Student: The target is a UPF0033 domain-containing protein from Gammaproteobacteria: MECDIELDATGLLCPEPVMLLHEKMPDMESGAVLKVRATDPSTTRDIPQFCRFLGHTLLEQHEEDKAFIYFIQKA

The starting nanobody, numbered sequentially along its chain, is: QVQLVESGGGVVQTGDSLMLSCTVSGHIDHDDADGWFRQTPRKQREFVAAIFVIGDLEIYGNSVKGRFTVSRDNAKNMVYLRMNSLKPEDTAVYFCAVESYTPHEEAGEHWVLYWGQGTQVTVSS

A model of the two together, with the target as the first chain:
């Protein structure tokens, strides 16, 4: 899946991946797609919840090479 | 049935503080997310603050970061928003929101975002 921006959250532990995501999203235009790469298993619950509560669309979530990958479309 | 009732709104002056309260009643589990949104007449509803149960994470909108604090009291089923250093730009209807899991829908499992009716905050210059 194509994306407009990438965010590397590998090596970060809860709550840092979500904090980094929250810092980045305001810089994005509505409809832009952010790819997030994370290694903390807690992100598998935290990132979908962030998206639901703030109204962003989680387009895709999968695992790749010991990492968790998320594609998020900004509302 | 989940019900949210906001209180604590009012008319204040620039620089004042207010504390908004949200009473959460009904059948709800607080292992989700709680938060606050606001709406002005010319804009869509704007995110203000949230507290996520897992990780005990508080997040804030850029325009309120450092001035507002979100918190919850699970024993009382209350969600709070402490607003300091208020500005005219903070004038809005403030809505409490709670995300919960509900089994009522035939479409299977889903998450529902519940909203209060809102409380008006007006900050005079």
């Amino acid at each position: 899946m194509e994306c407009d921006i990438e965010l590397d959250a590998t090596g970060l532990l809860c709550p840092e991946p979500v904090m980094l995501l929250h810092e980045k999203m305001p810089d994005m235009e509505s409809g832009a797609v952010l790819k997030v790469r994370a290694t903390d298993p807690s992100t598998t619950r935290d990132i979908p919840q962030f998206c639901r509560f703030l109204g962003h669309t989680l387009l895709e979530q999968h695992e790749e090479d010991k990492a968790f990958i998320y594609f998020i479309q900004k509302a | 049935q989940v019900q949210l009732v906001e209180s604590g709104g009012g008319v204040v002056q620039t620089g004042d503080s207010l504390m908004l309260s949200c009473t959460v009643s009904g059948h709800i589990d607080h292992d989700d997310a709680d938060g606050w949104f606001r709406q002005t007449p010319r804009k869509q509803r704007e995110f203000v603050a949230a507290i996520f149960v897992i990780g005990d994470l508080e997040i804030y909108g850029n325009s309120v970061k450092g001035r507002f604090t979100v918190s919850r009291d699970n024993a009382k089923n209350m969600v709070y928003l402490r607003m300091n250093s208020l500005k005219p730009e903070d004038t809005a209807v403030y809505f409490c929101a709670v995300e919960s899991y509900t089994p009522h829908e035939e479409a299977g499992e889903h998450w529902v975002l519940y909203w209060g009716q809102g409380t008006q905050v007006t900050v005079s210059s």

Where do they meet?

Tutor: On a mostly helical face of the target, where hydrophobic V18, M19, F50, F53 and L54 lie alongside H22, R45, D46, Q49 and R52, with C14 and P15 in a loop. All three binder CDRs and some framework residues take part. Every structure and binding outcome here is a computed prediction, with no assay behind it.

Student: What happens with D31N, I59T and E99L, one mutation in each CDR?

Tutor: The candidate ranks far lower. In the starting design, binder I59 rests against target H22 and F50, E99 forms a salt bridge with target R52, and D31 has no stable partner. The candidate cannot be placed reliably, so the loss cannot be traced to one mutation.

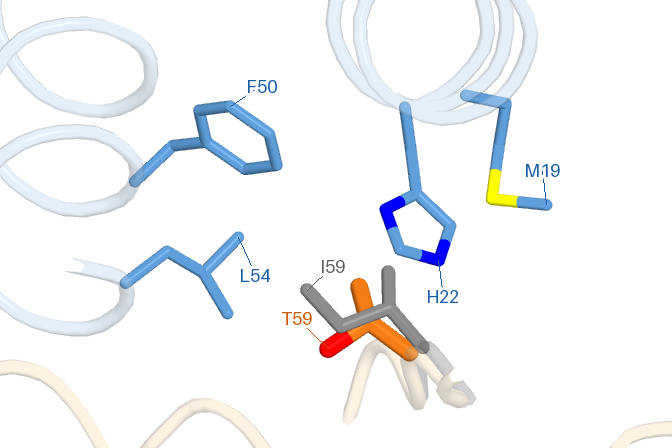
I59T overlaid on the earlier pose near target H22 and F50, with the old side chain gray, the new orange and target residues blue. Here and below, any dashes link polar atoms that lie close in one sampled model; the text goes by what most predictions agree on, which may be fewer bonds.

Student: And G35S, I54F and E99Q?

Tutor: Predicted binding is much weaker, with no dependable pose. Binder G35 grazes target F53 and I54 leans on R45. Both grow, while glutamine removes the charge at 99. Any of these could matter, and the starting design remains the baseline.

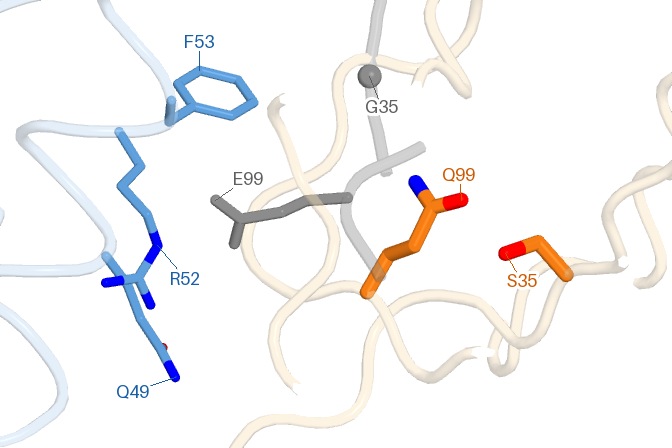
E99Q and G35S with target Q49, R52 and F53.

Student: What about G55Y in CDR2?

Tutor: It is predicted to strengthen binding and becomes the baseline. Glycine only brushes target C14, whereas tyrosine lies against C14 and D46 and hydrogen-bonds to Q49 and the D46 backbone. The ring probably covers surface that glycine leaves bare. Binder N62 also picks up target P26.

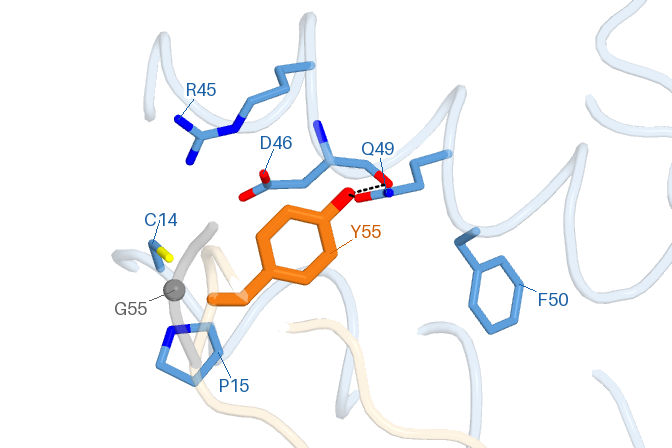
G55Y with target C14, P15, D46 and Q49.

Student: How do A33I and D34E in CDR1 fare with I54R in CDR2?

Tutor: They rank higher, and all three carry forward. Binder I33 reaches target Q49 as well as F53, while position 34 still only skims F53. R54 keeps the contact with target R45, although it brings two positive charges together. In the binder, F47 gains target F53, and F52 trades F53 for V18. Fuller packing may outweigh the repulsion, but no mutation is tested alone.

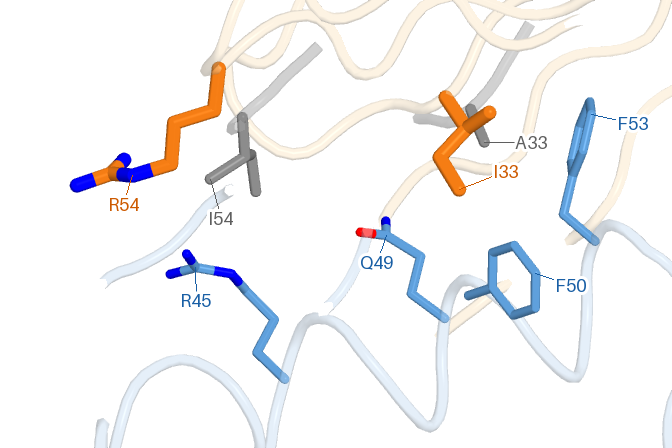
A33I and I54R with target R45, Q49 and F53.

Student: What about D32N in CDR1, plus E99T, P103R and H104Y in CDR3?

Tutor: Predicted affinity increases, making this the baseline. Binder position 99 gives up its salt bridge to target R52, and the shorter threonine instead hydrogen-bonds to Q49 and nestles against Q49 and F53. That bridge is therefore dispensable here. N32 stays marginal, and positions 103 and 104 have no lasting contact.

Elsewhere, binder Y55 loses a hydrogen bond to target R45, but Y101 now touches R45, W111 bonds to its backbone, and the I33 backbone bonds to Q49. The gain may come from this whole rearrangement.

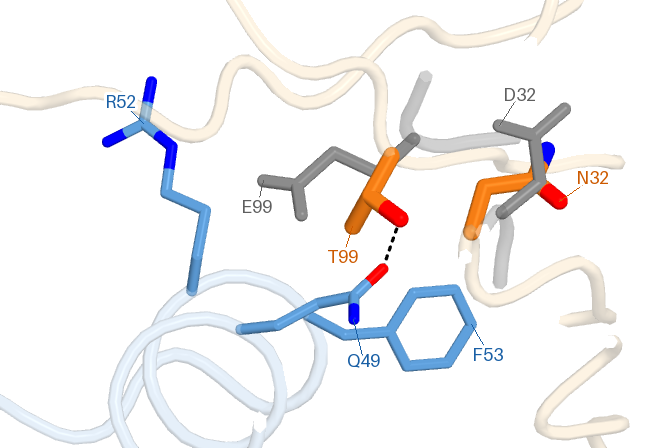
E99T and D32N with target Q49, R52 and F53.

Student: And F52L, Y55R and T99N?

Tutor: That set is predicted to be very damaging. Binder position 52 moves from target V18, D46 and F50 to M19 and H22. R55 abandons the C14, P15 and D46 patch for salt bridges with target E16 and E23. N99 keeps the Q49 hydrogen bond, but binder Y101 and W111 lose their links to R45. Removing two aromatic rings may let CDR2 slide, and the new salt bridges do not compensate.

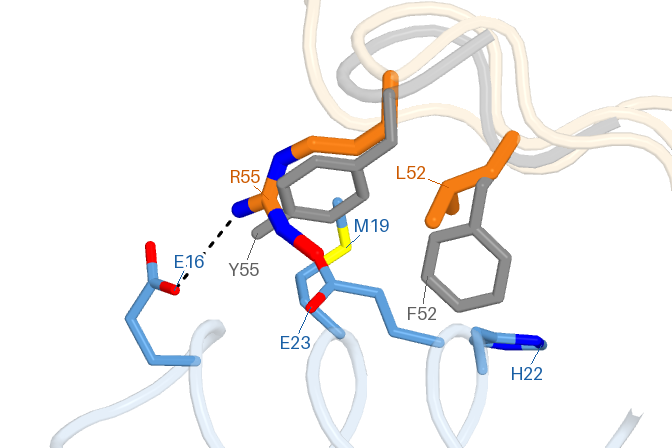
Y55R and F52L with target E16, M19, H22 and E23, the old binder overlaid on the new pose.

Student: What does E105D do in CDR3?

Tutor: It ranks about level, so the baseline stays. Neither acid has a steady partner on the target, which probably explains why shortening it matters little.

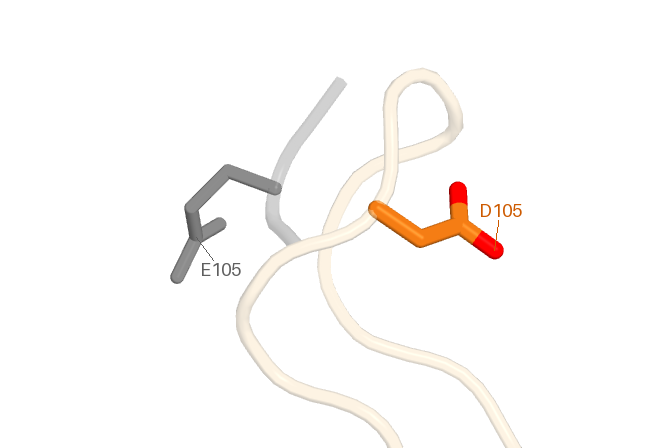
E105D, the old binder overlaid on the new pose, with no target residue close enough to draw.

Student: How about I33L, Y55N, W111L and L113W?

Tutor: Predicted affinity decreases sharply. In the baseline, binder W111 spans target R45, P48, Q49 and R52, Y55 covers the patch around P15, and I33 and L113 both touch F53. The candidate removes two rings and reshapes the packing around F53 at once. No trustworthy pose emerges to show which matters most.

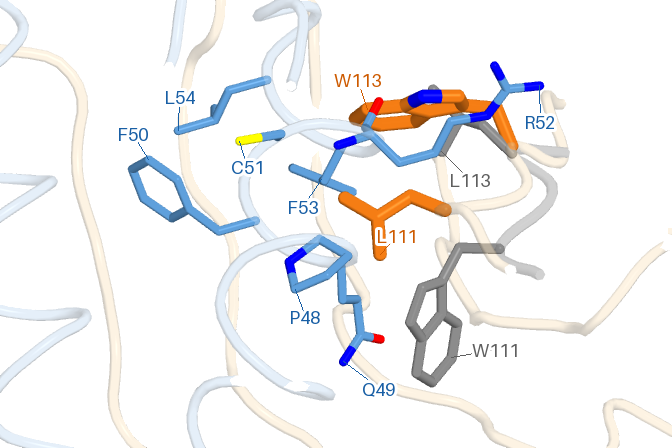
W111L and L113W overlaid on the earlier pose, with target P48, Q49, R52 and F53.

Student: And E106D in CDR3?

Tutor: It is predicted to be tolerated, without displacing the baseline. The charge is preserved, and neither side chain engages the target.

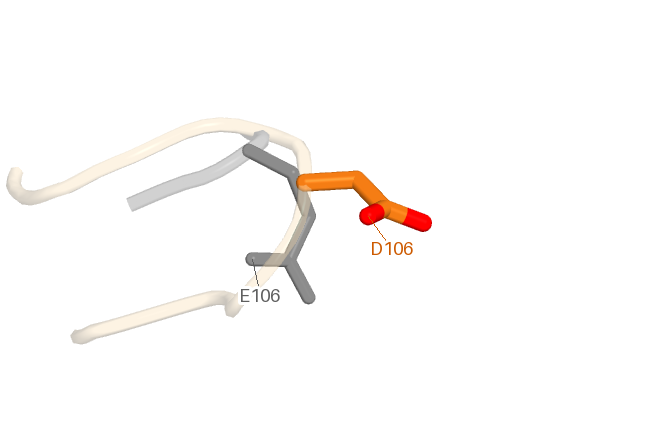
E106D, with no target residue close enough to draw.

Student: What about G35L in CDR1?

Tutor: This single mutation ranks far lower, and the binder has no convincing placement. Glycine sits at the edge of target F53, around which several binder side chains gather. Leucine probably crowds that cluster or disturbs the nanobody's fold. The earlier G35S candidate fits this reading, though it carries other mutations.

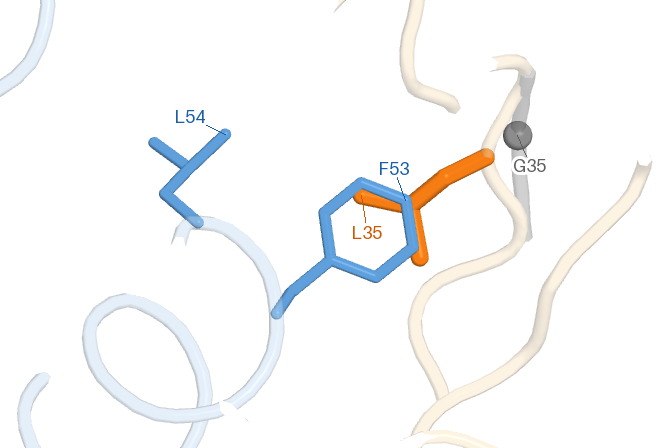
G35L overlaid on the earlier pose, with target F53 and L54.

Student: What happens with E58P in CDR2?

Tutor: Predicted binding is essentially unchanged, and the baseline keeps E58. Binder neighbours L57 and I59 touch the target, but neither residue at 58 does so consistently. The backbone apparently accommodates proline's constraint.

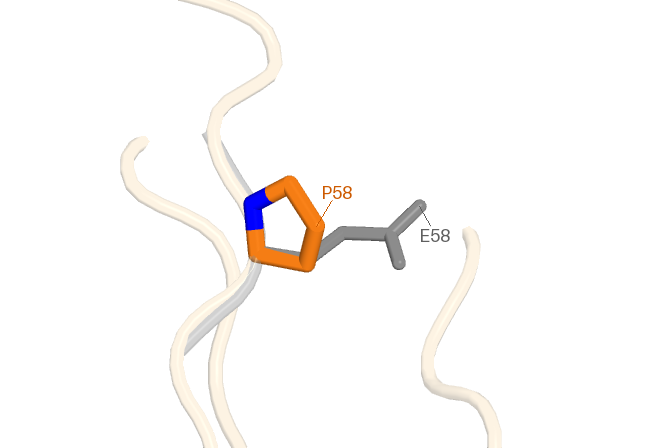
E58P, with no target residue close enough to draw.

Student: And I59T, Y101F and W111F?

Tutor: They are predicted to weaken binding greatly. Binder T59 still meets target H22, but F101 loses R45. F111 keeps tryptophan's packing partners and its backbone bond to target R52, yet lacks the ring NH that can donate to the R45 backbone. A looser hold on R45 is plausible, although I59T, present in another low-ranking candidate, may contribute.

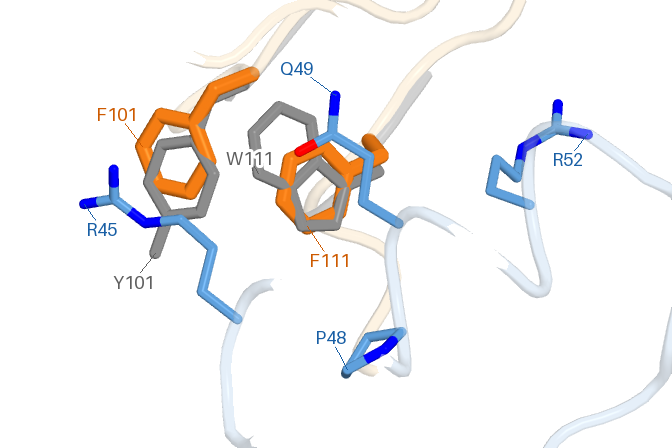
W111F and Y101F with target R45, P48, Q49 and R52.

Student: What does Y55W do?

Tutor: It ranks roughly the same, so tyrosine stays. Tryptophan lies against the same target residues, C14, P15 and D46, and also hydrogen-bonds to D46. Both offer a broad ring with a hydrogen-bond donor, which seems to suit this patch.

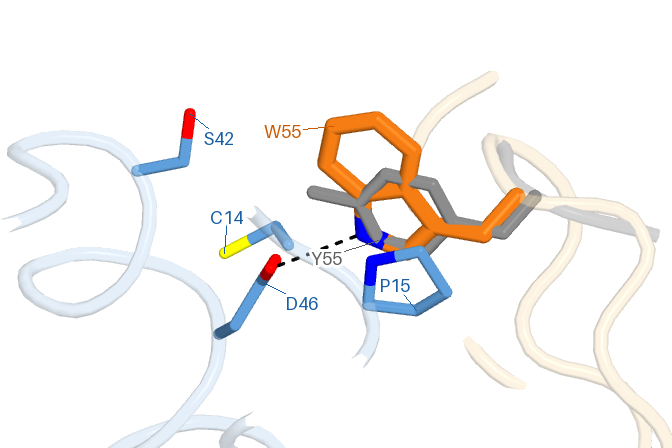
Y55W with target C14, P15, S42 and D46.

Student: And A107G in CDR3?

Tutor: It is predicted to be neutral and is not carried forward. Position 107 has no persistent target contact either way, so the lost methyl group seems to cost little.

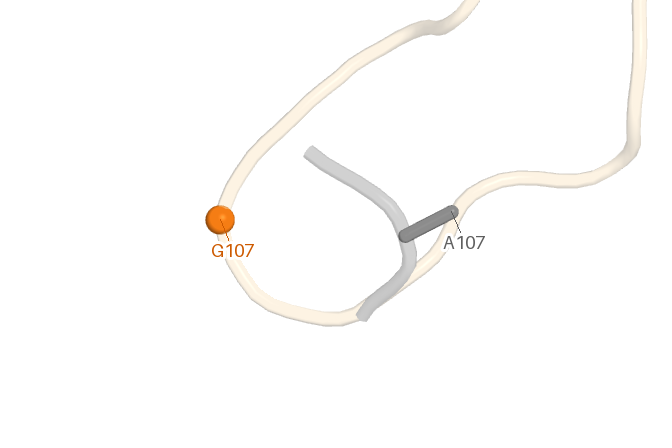
A107G, the old binder overlaid on the new pose, with no target residue close enough to draw.

Student: What about Y101L?

Tutor: Predicted affinity holds about steady, and the baseline stands. Leucine drops tyrosine's contact with target R45, so that contact appears optional. This shifts suspicion in the earlier I59T, Y101F and W111F candidate toward binder positions 59 and 111.

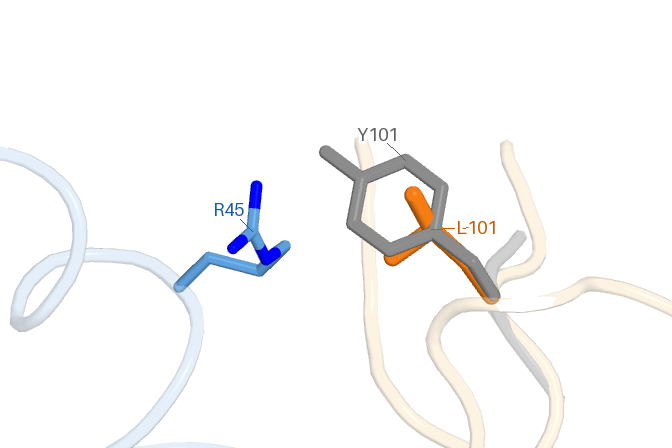
Y101L with target R45.

Student: And Y55D?

Tutor: Predicted binding is far weaker, so it is not kept. The binder adopts a different pose, with D55 hydrogen-bonding to target H22 and touching F53 and L54, away from C14, P15 and D46. Aspartate lacks the ring and, in the old pose, would put a negative charge beside target D46. Since glycine is compatible with that site, repulsion probably adds to the lost packing.

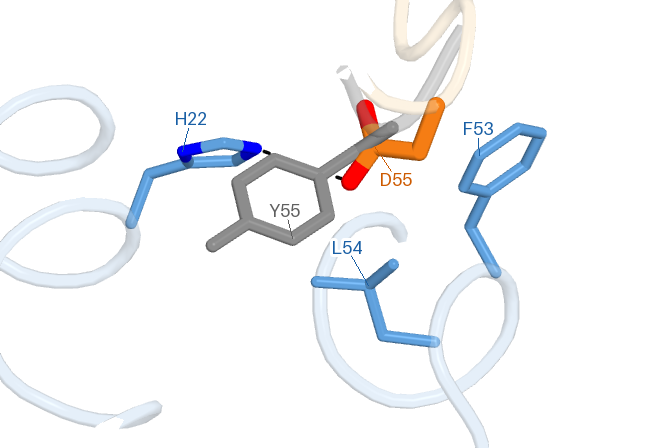
Y55D with target H22, F53 and L54, the old binder overlaid on the new pose.

Student: Which design is best overall?

Tutor: The one carrying D32N, A33I, D34E, I54R, G55Y, E99T, P103R and H104Y. It ranks far higher than the start and has a confidently predicted interface: QVQLVESGGGVVQTGDSLMLSCTVSGHIDHDNIEGWFRQTPRKQREFVAAIFVRYDLEIYGNSVKGRFTVSRDNAKNMVYLRMNSLKPEDTAVYFCAVTSYTRYEEAGEHWVLYWGQGTQVTVSS

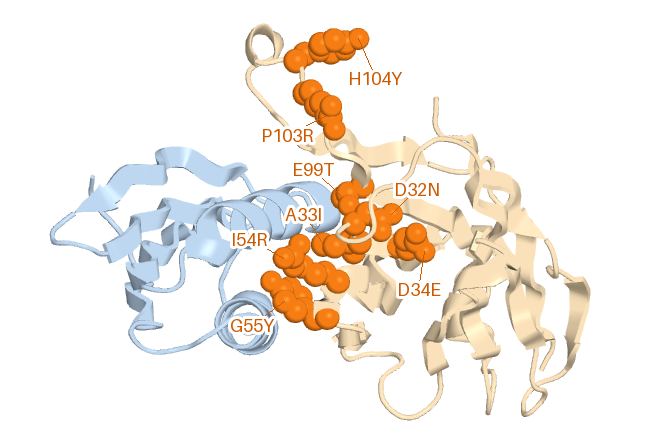
The final complex, target pale blue and binder pale orange, with side chains that differ from the start as orange spheres.

Student: What does this target want from a binder?

Tutor: The predictions favor hydrophobic packing around target F53, supplied by binder I33, F37, F47, A50, A97 and L113, with glycine kept at 35. They favor tyrosine or tryptophan at binder 55, covering target C14 and P15 and bonding to D46.

In the best model, binder F52, L57 and I59 cover the face formed by target V18, M19, H22 and F50. The small, polar T99 bonds to target Q49, and W111 stretches from R45 to R52. Binder D31 and E109 pair with those two arginines, respectively. These roles are less certain, since none is tested by a lone mutation.

Binder positions 58, 101 and 105 to 107 accept the single substitutions tried. The clearest things to avoid are bulk at 35 and aspartate at 55, and every candidate that shrinks F52, I59 or W111 alongside other mutations also ranks far lower.